# Redesigning a minibinder for a Mucilaginibacter protein

The target was an AraC-type DNA-binding protein from Mucilaginibacter.

Target sequence: MKKRRAFRIPDKLQETYKRAFEGQIKVHFEQVDAQTGNEKFLSELIEYIKQNISNPKLSVETTSREMKMCRVSLYKKLKMLTGKSPVEFIQAIRMQKAAHLLESTEMKINKVASEVGFEAPQYFAKLFKKEYDILSSAYVLFIRKAKTQGNIKYYGLACA

Starting minibinder: HFSRKEIKEMKEEMLESFEDSLNSIVEEFEKNGGDEEEVVKELALAYKIYKKMFRRMRFRILIA

Predicted complex (target, then binder):
């Protein structure tokens, strides 16, 4: 007799997640638009980091020297434009590249760490988890499960 | 660099993909008569993954 009203917890939770995610997308898109006004500075900084991403010596000091700014000025400008310190910004770019490599290749995790400038794979794993709240090894397992089940649309931190 | 049109399409594709993921989880539960507690866990995991995918998409657009 019960449950004929069709009020079920999975349906309610599904609707809650749909609305929450729609809200996230709207807010974050508007933030991206506001940041484009300083394109030359960010473009030059990002290009330098990308060209040196695999070099373990890439650092805040080498970056400030390249941009011809003292560390304090670089920190203030980058924090204002992106909400990230220079250390955080460099690491975010490295982590984005790492996630892309894990999704688009069968490269081993230790090799991925090396490709994005880490000499210690254990340290890379710690930072990946800090950035994404999921271990790089768990992420690889999730991606392989999604591919095996034919749920390709669910597999990517880098796919959008 | 992404155009405004490309960014709008990426947003719409991610939202559609998320909705399809949630629908698929609920449909599998209804079809197989599975454990409601397991479905709740799968919905939460999908949401967690898609939030991280969106954060990465935003950053990818910024650094493109």
């Amino acid at each position: 007799m019960k449950k004929r009203r069709a009020f079920r917890i999975p349906d309610k939770l599904q609707e809650t997640y749909k609305r929450a995610f729609e809200g996230q997308i709207k807010v974050h898109f508007e933030q991206v638009d506001a940041q484009t006004g300083n394109e030359k500075f960010l473009s030059e900084l990002i290009e330098y980091i990308k060209q040196n991403i695999s070099n373990p010596k890439l650092s805040v000091e080498t970056t400030s020297r390249e941009m011809k700014m003292c560390r304090v000025s670089l920190y203030k400008k980058l924090k204002m434009l992106t909400g990230k310190s220079p250390v955080e910004f460099i690491q975010a770019i490295r982590m984005q590249k790492a996630a892309h490599l894990l999704e688009s290749t069968e490269m081993k995790i230790n090799k991925v760490a090396s490709e994005v400038g880490f000499e210690a794979p254990q340290y890379f794993a710690k930072l990946f988890k800090k950035e994404y709240d999921i271990l790089s090894s768990a992420y690889v397992l999730f991606i392989r499960k999604a591919k095996t089940q034919g749920n390709i649309k669910y597999y990517g931190l880098a796919c959008a | 660099h992404f155009s405004r049109k490309e960014i709008k399409e990426m947003k719409e594709e991610m939202l559609e993909s998320f909705e399809d993921s949630l629908n698929s989880i609920v449909e599998e539960f209804e079809k197989n008569g599975g454990d409601e507690e397991e479905v709740v866990k799968e919905l939460a995991l999908a949401y967690k993954i898609y939030k991280k995918m969106f954060r990465r998409m935003r950053f990818r657009i910024l650094i493109a």

All structures and binding effects here were computed, and only experiments could confirm them.

## 1. Binder Leu62

Changing leucine 62 to aspartate was predicted to weaken binding, so the starting design remained the current lead. On the binder's second helix, Leu62 had grazed the target's Leu42, Ile46, Thr82 and Phe89. The mutant could not be placed reliably, perhaps because a charge suited this largely oily patch poorly.

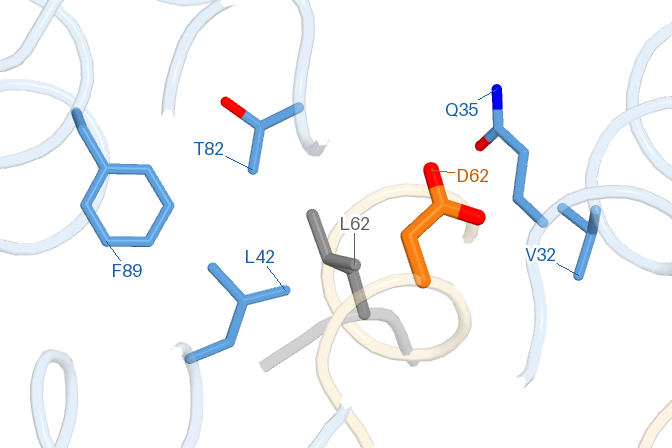
Leucine 62 (gray) to aspartate (orange), with target residues including Leu42, Thr82 and Phe89 in blue. Dashes in these pictures mark polar contacts in a single prediction; the text goes by what most predictions agree on, which may be fewer bonds.

## 2. Binder Arg58

With arginine 58 changed to glycine, predicted binding was much weaker, and the mutant was dropped. This second-helix arginine had rested against target His28 and hydrogen-bonded to Gln31. No dependable arrangement emerged with glycine, which lacks a side chain and may also have loosened the helix.

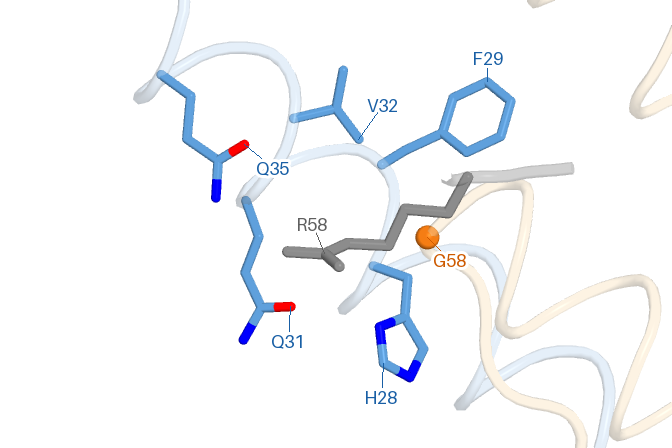
Arginine 58 to glycine, overlaid on the earlier pose near target His28 and Gln31.

## 3. Binder Lys48

Changing lysine 48 to arginine left predicted binding about the same and was not adopted. Light contact from the second helix to target Asp133 became a salt bridge, and binder Leu22 reached target Lys18. Separating charges from water has a cost, which may have cancelled the gain.

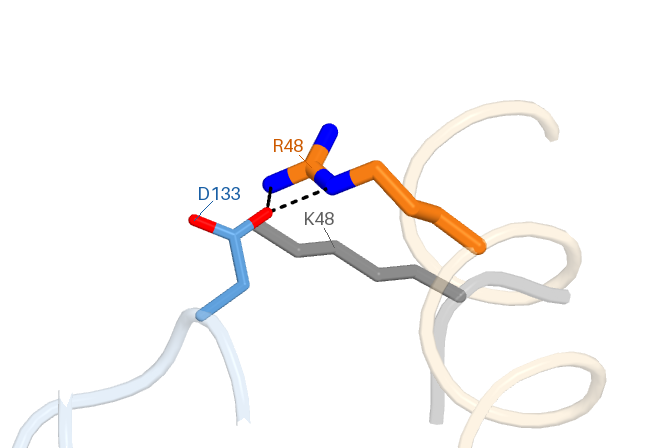
Lysine 48 to arginine, beside target Asp133.

## 4. Binder Ala44

The modelled interaction was essentially unchanged by alanine 44 to phenylalanine, so the current lead stood. From the second helix, the ring lay against target Tyr17, which alanine had only brushed, and binder Leu22 again met target Lys18. The extra contact brought no evident benefit.

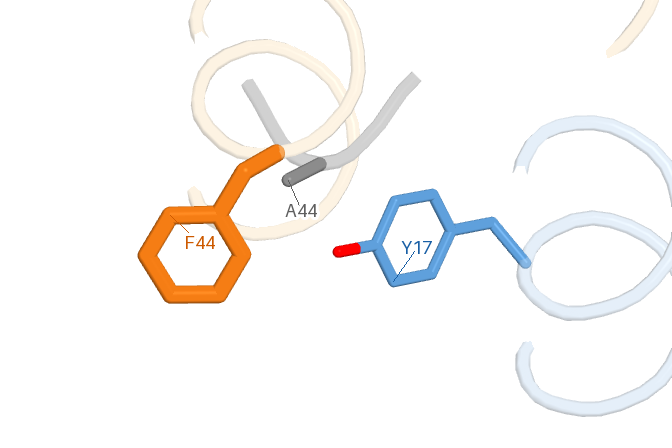
Alanine 44 to phenylalanine, beside target Tyr17.

## 5. Binder Ile7

Changing isoleucine 7 to alanine was expected to hurt and was not kept. Early in the first helix, Ile7 had leaned on target Phe29. The mutant's placement was uncertain, but alanine's methyl group was probably too short to cover that ring.

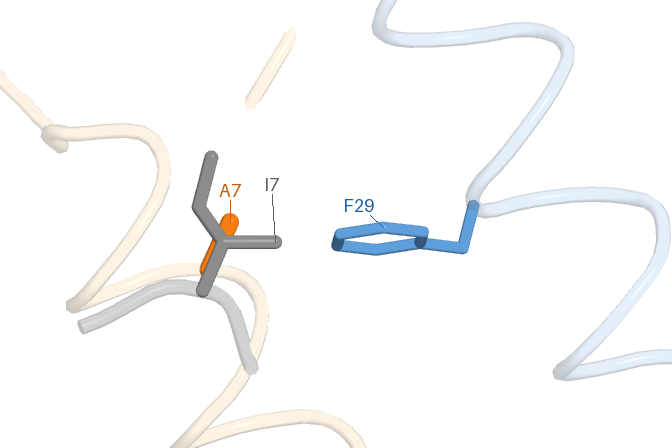
Isoleucine 7 to alanine, near target Phe29.

## 6. Binder Phe18

Changing phenylalanine 18 to lysine was predicted to weaken binding sharply, and the mutant was discarded. The first-helix ring had nestled against target Tyr17 and Phe21. Lysine gave no trustworthy pose, plausibly because a flexible, charged chain was a poor partner for these aromatic residues.

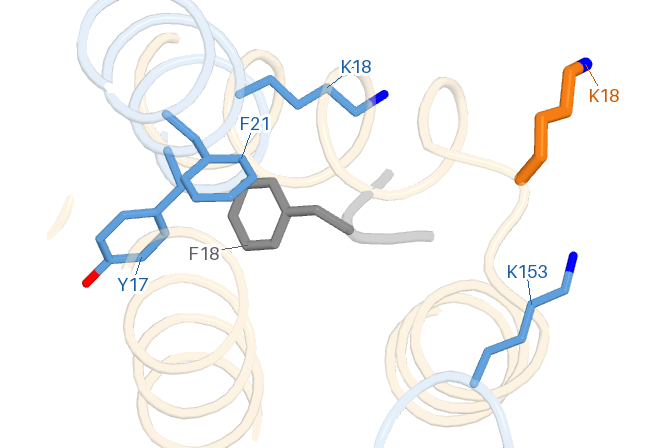
Phenylalanine 18 to lysine, overlaid on the earlier pose near target Tyr17 and Phe21.

## 7. Binder Lys8

Changing lysine 8 to phenylalanine made little difference to predicted binding and was left out. This first-helix lysine had only skimmed target Phe29, and the new ring found no consistent partner, so apparently little was lost or gained.

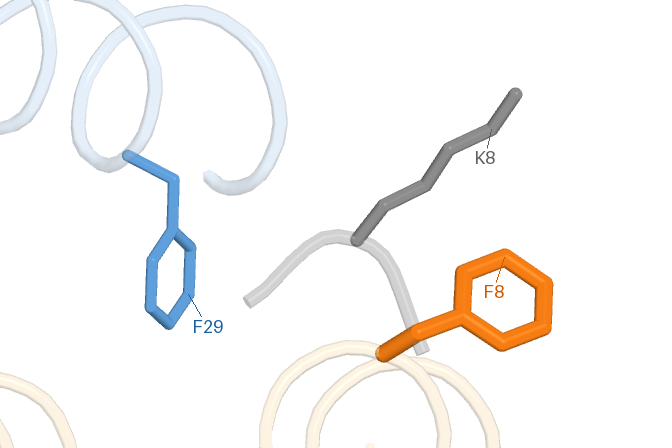
Lysine 8 to phenylalanine, near target Phe29.

## 8. Binder Arg58

The arginine 58 to proline mutant was expected to be a weaker binder and was set aside. Its position on the target was unresolved. Proline cannot reproduce arginine's reach toward target His28 and Gln31, and it tends to disturb helices. The contacts did not explain why glycine had fared worse.

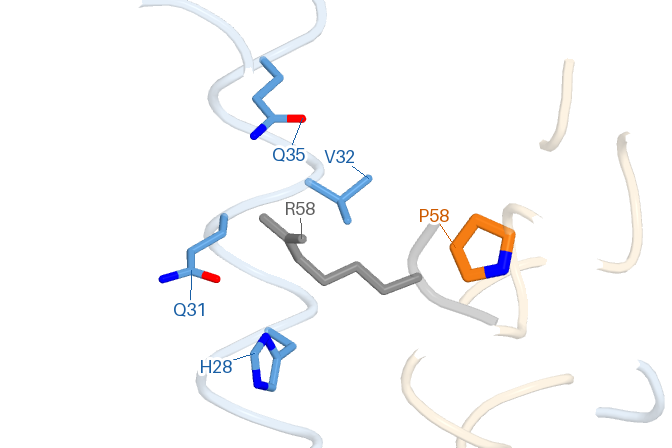
Arginine 58 to proline, overlaid on the earlier pose near target His28 and Gln31.

## 9. Binder Asp20

Changing aspartate 20 to alanine was predicted to strengthen binding, and this mutant became the current lead. On the first helix, aspartate had scarcely reached target Tyr154, whereas alanine sat against Asn151.

Binder Ser17 and Ser24 gained hydrogen bonds to that asparagine, and binder Lys11 to the backbone of target Ile25, although binder Phe54 left target His28. A small, uncharged side chain may have let the helix settle closer.

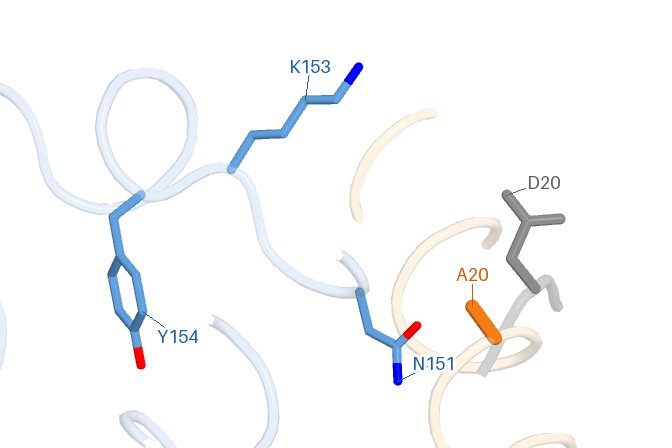
Aspartate 20 to alanine, near target Asn151 and Tyr154.

## 10. Binder Ser17

The modelled interaction got far weaker on changing serine 17 to isoleucine, so serine stayed. Its hydrogen bond from the first helix to target Asn151's backbone gave way to packing against Ile152. The binder shifted, and its Ala20 and Ser24 also lost Asn151. Isoleucine's bulk may have forced the move, which new contacts with target His28 and Lys50 did not offset.

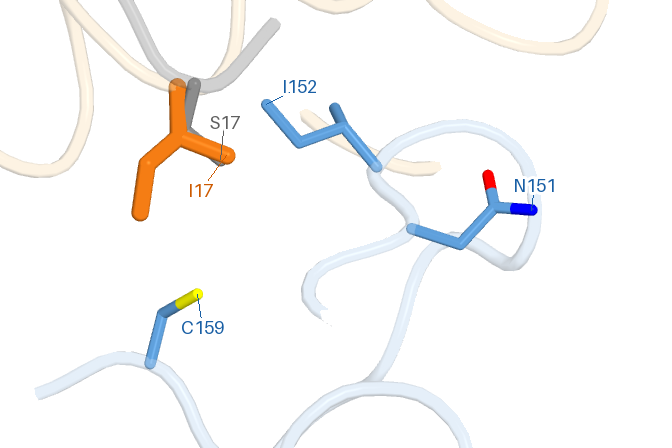
Serine 17 to isoleucine, near target Asn151 and Ile152.

## 11. Binder Met53

With methionine 53 changed to arginine, predicted binding was stronger, making this the current lead. On the second helix, methionine had touched target Ile143; arginine instead hydrogen-bonded to the backbone of Gly156 and lay along Leu157.

The pose shifted, and binder Lys52 gained a salt bridge to target Asp133 and a hydrogen bond to Lys130's backbone, while binder Ser17 and Ala20 lost target Asn151. Arginine's long chain and hydrogen-donating tip probably suited the available backbone, though the rearrangement may also have contributed.

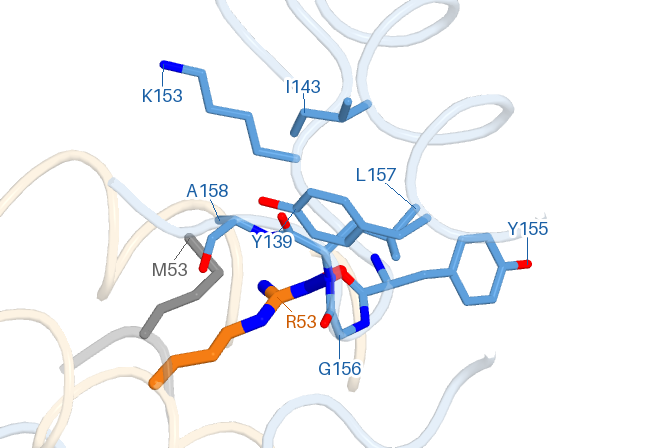
Methionine 53 to arginine, near target Ile143, Gly156 and Leu157.

## 12. Binder Ala44

Changing alanine 44 to valine was expected to hurt, and the current lead was retained. Valine pressed more fully against target Tyr17, but despite gains elsewhere, binder Arg53 lost target Leu157 and binder Leu62 lost target Thr82. Phenylalanine had been tolerated in the starting design, so valine's branching near the backbone, awkward in helices, seemed a likelier cause than size.

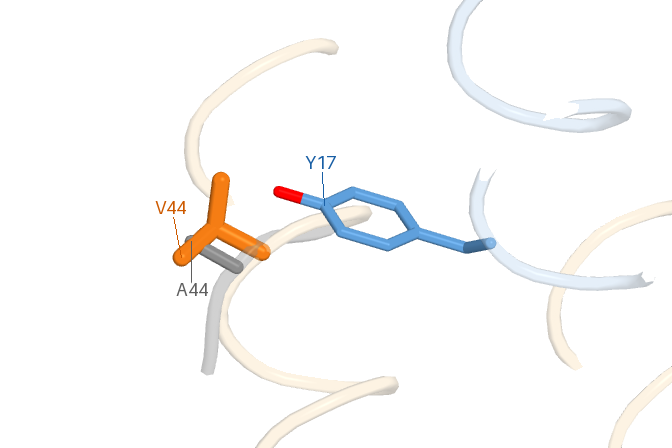
Alanine 44 to valine, beside target Tyr17.

## 13. Binder Arg56

Predicted binding was weaker after changing arginine 56 to lysine, which was not carried forward. From the second helix, arginine had engaged target Glu131 through packing, a salt bridge and a hydrogen bond to its backbone, while also touching Tyr132. Lysine kept only Tyr132, suggesting that arginine's broad, forked tip mattered beyond its charge.

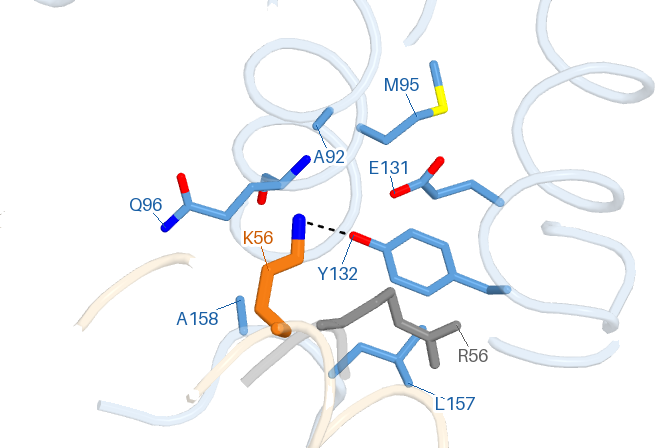
Arginine 56 to lysine, near target Glu131 and Tyr132.

## 14. Binder Arg58

The arginine 58 to glutamate mutant was expected to be a much weaker binder and was rejected. In the current lead, arginine lay against target Phe29. Glutamate touched and hydrogen-bonded to target His28 instead, while binder Lys52 lost its bond to target Lys130. These contacts did not readily explain so large a drop, but alongside glycine and proline, the result suggested a need for arginine's length or positive charge.

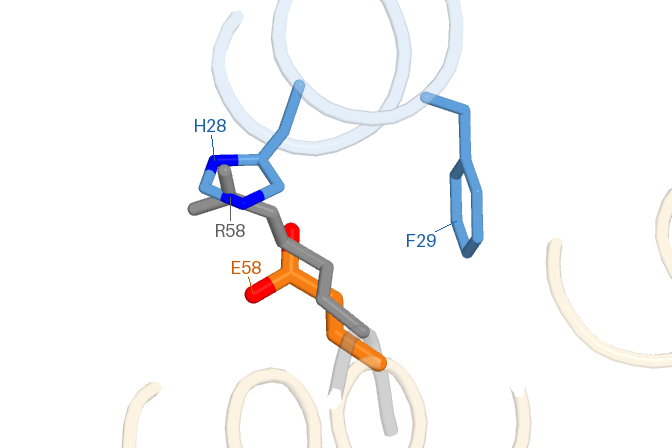
Arginine 58 to glutamate, near target His28 and Phe29.

## 15. Binder Phe59

Changing phenylalanine 59 to tryptophan made the modelled interaction far weaker, so phenylalanine stayed. Late in the second helix, it had fitted among target Lys84, Phe89, Ala92 and Ile93. The mutant had no convincing placement, possibly because the larger ring overfilled this pocket.

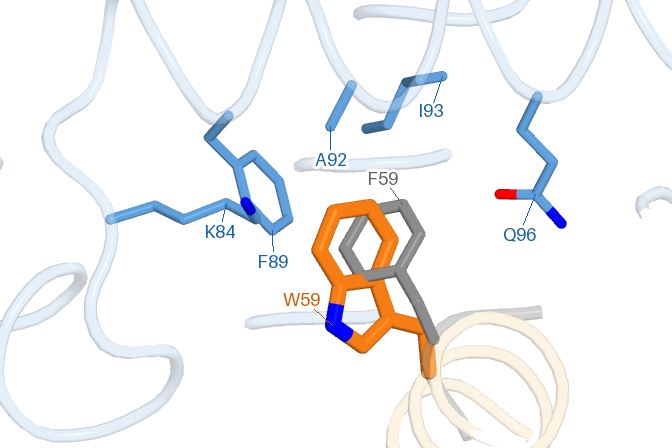
Phenylalanine 59 to tryptophan, near target Lys84, Phe89, Ala92 and Ile93.

## 16. Binder Lys11

Changing lysine 11 to phenylalanine was expected to help, and the mutant took over as the current lead. The first-helix ring kept lysine's contacts with target Ile25 and Phe29 and added His28. Binder Arg4 also reached target Phe29 and formed a salt bridge with Asp33, although binder Phe54 lost target Phe29. A flat, nonpolar side chain likely matched this ring-rich surface better.

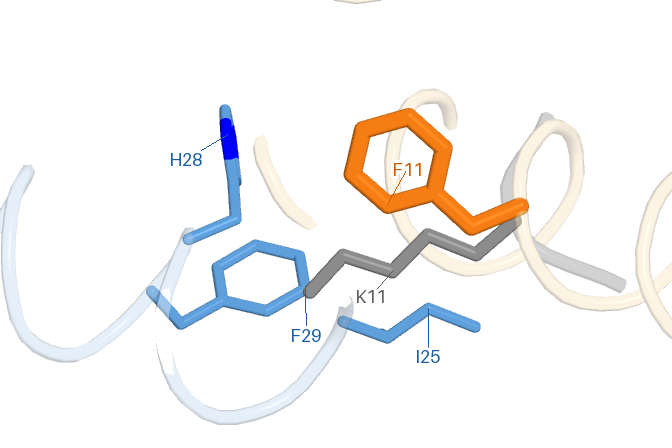
Lysine 11 to phenylalanine, near target Ile25, His28 and Phe29.

## 17. Binder Phe54

Changing phenylalanine 54 to aspartate was predicted to weaken binding greatly and was not kept. This second-helix ring had covered target Phe21, Gln24 and Ile25. No reliable complex emerged, probably because a short, charged side chain could not replace that mostly hydrophobic packing.

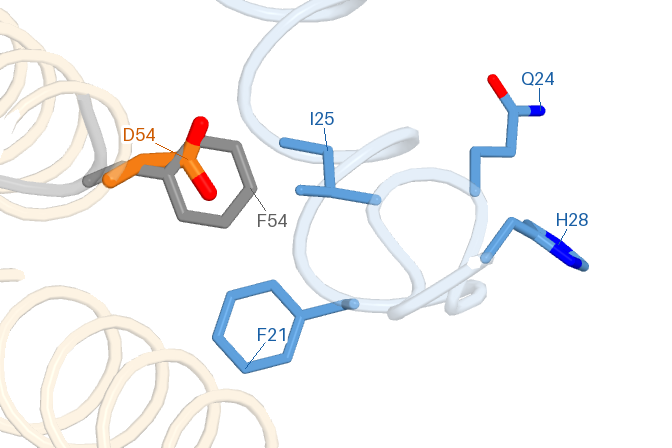
Phenylalanine 54 to aspartate, near target Phe21, Gln24 and Ile25.

## 18. Binder Leu15

The leucine 15 to arginine mutant was expected to be a stronger binder and became the current lead. On the first helix, arginine preserved leucine's packing against target Phe21 and Glu22 and added a salt bridge to Glu22. Target Lys18 traded a salt bridge with binder Glu19 for a hydrogen bond with binder Asn23. Arginine's stem apparently stood in for leucine while its tip paired with the negative charge.

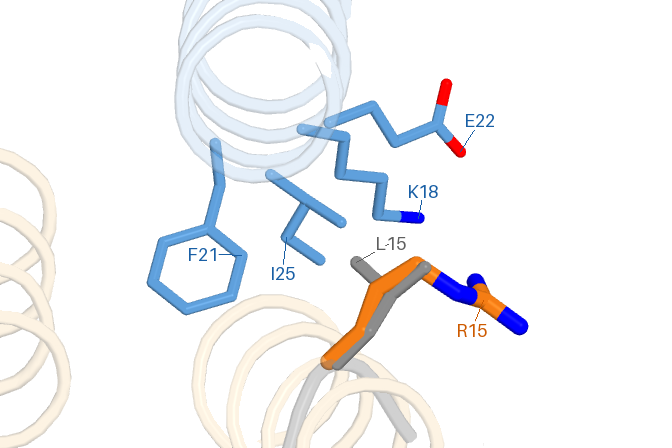
Leucine 15 to arginine, near target Lys18, Phe21 and Glu22.

## What this target wants from a binder

The best design combined aspartate 20 to alanine, methionine 53 to arginine, lysine 11 to phenylalanine and leucine 15 to arginine. Its interface was modelled with confidence, and its predicted binding was far stronger than the starting design's.

Final minibinder: HFSRKEIKEMFEEMRESFEASLNSIVEEFEKNGGDEEEVVKELALAYKIYKKRFRRMRFRILIA

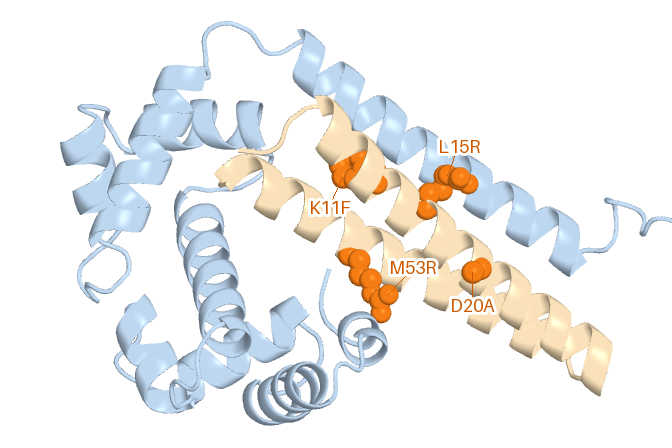
The final complex, with the target pale blue, the binder pale orange and the changed side chains as orange spheres.

The predictions favored hydrophobic cover for the target's Tyr17, Phe21, Ile25 and Phe29, supplied by binder Ile7, Phe11, Phe18 and Phe54. Near target Phe89, they preferred phenylalanine over tryptophan at binder position 59 and leucine over aspartate at 62.

Around that core, they favored binder arginines: at 15 for target Glu22, at 53 for the Gly156 backbone, at 56 for Glu131, and at 58 for His28 and Gln31. Small residues suited binder positions 17 and 20.

Larger side chains at binder positions 8, 44 and 48 brought no predicted gain. The predictions argued against putting charges in place of the binder's Phe18, Phe54 or Leu62, trimming Ile7, introducing branching near the backbone at 17 or 44, and giving up Arg56 or Arg58.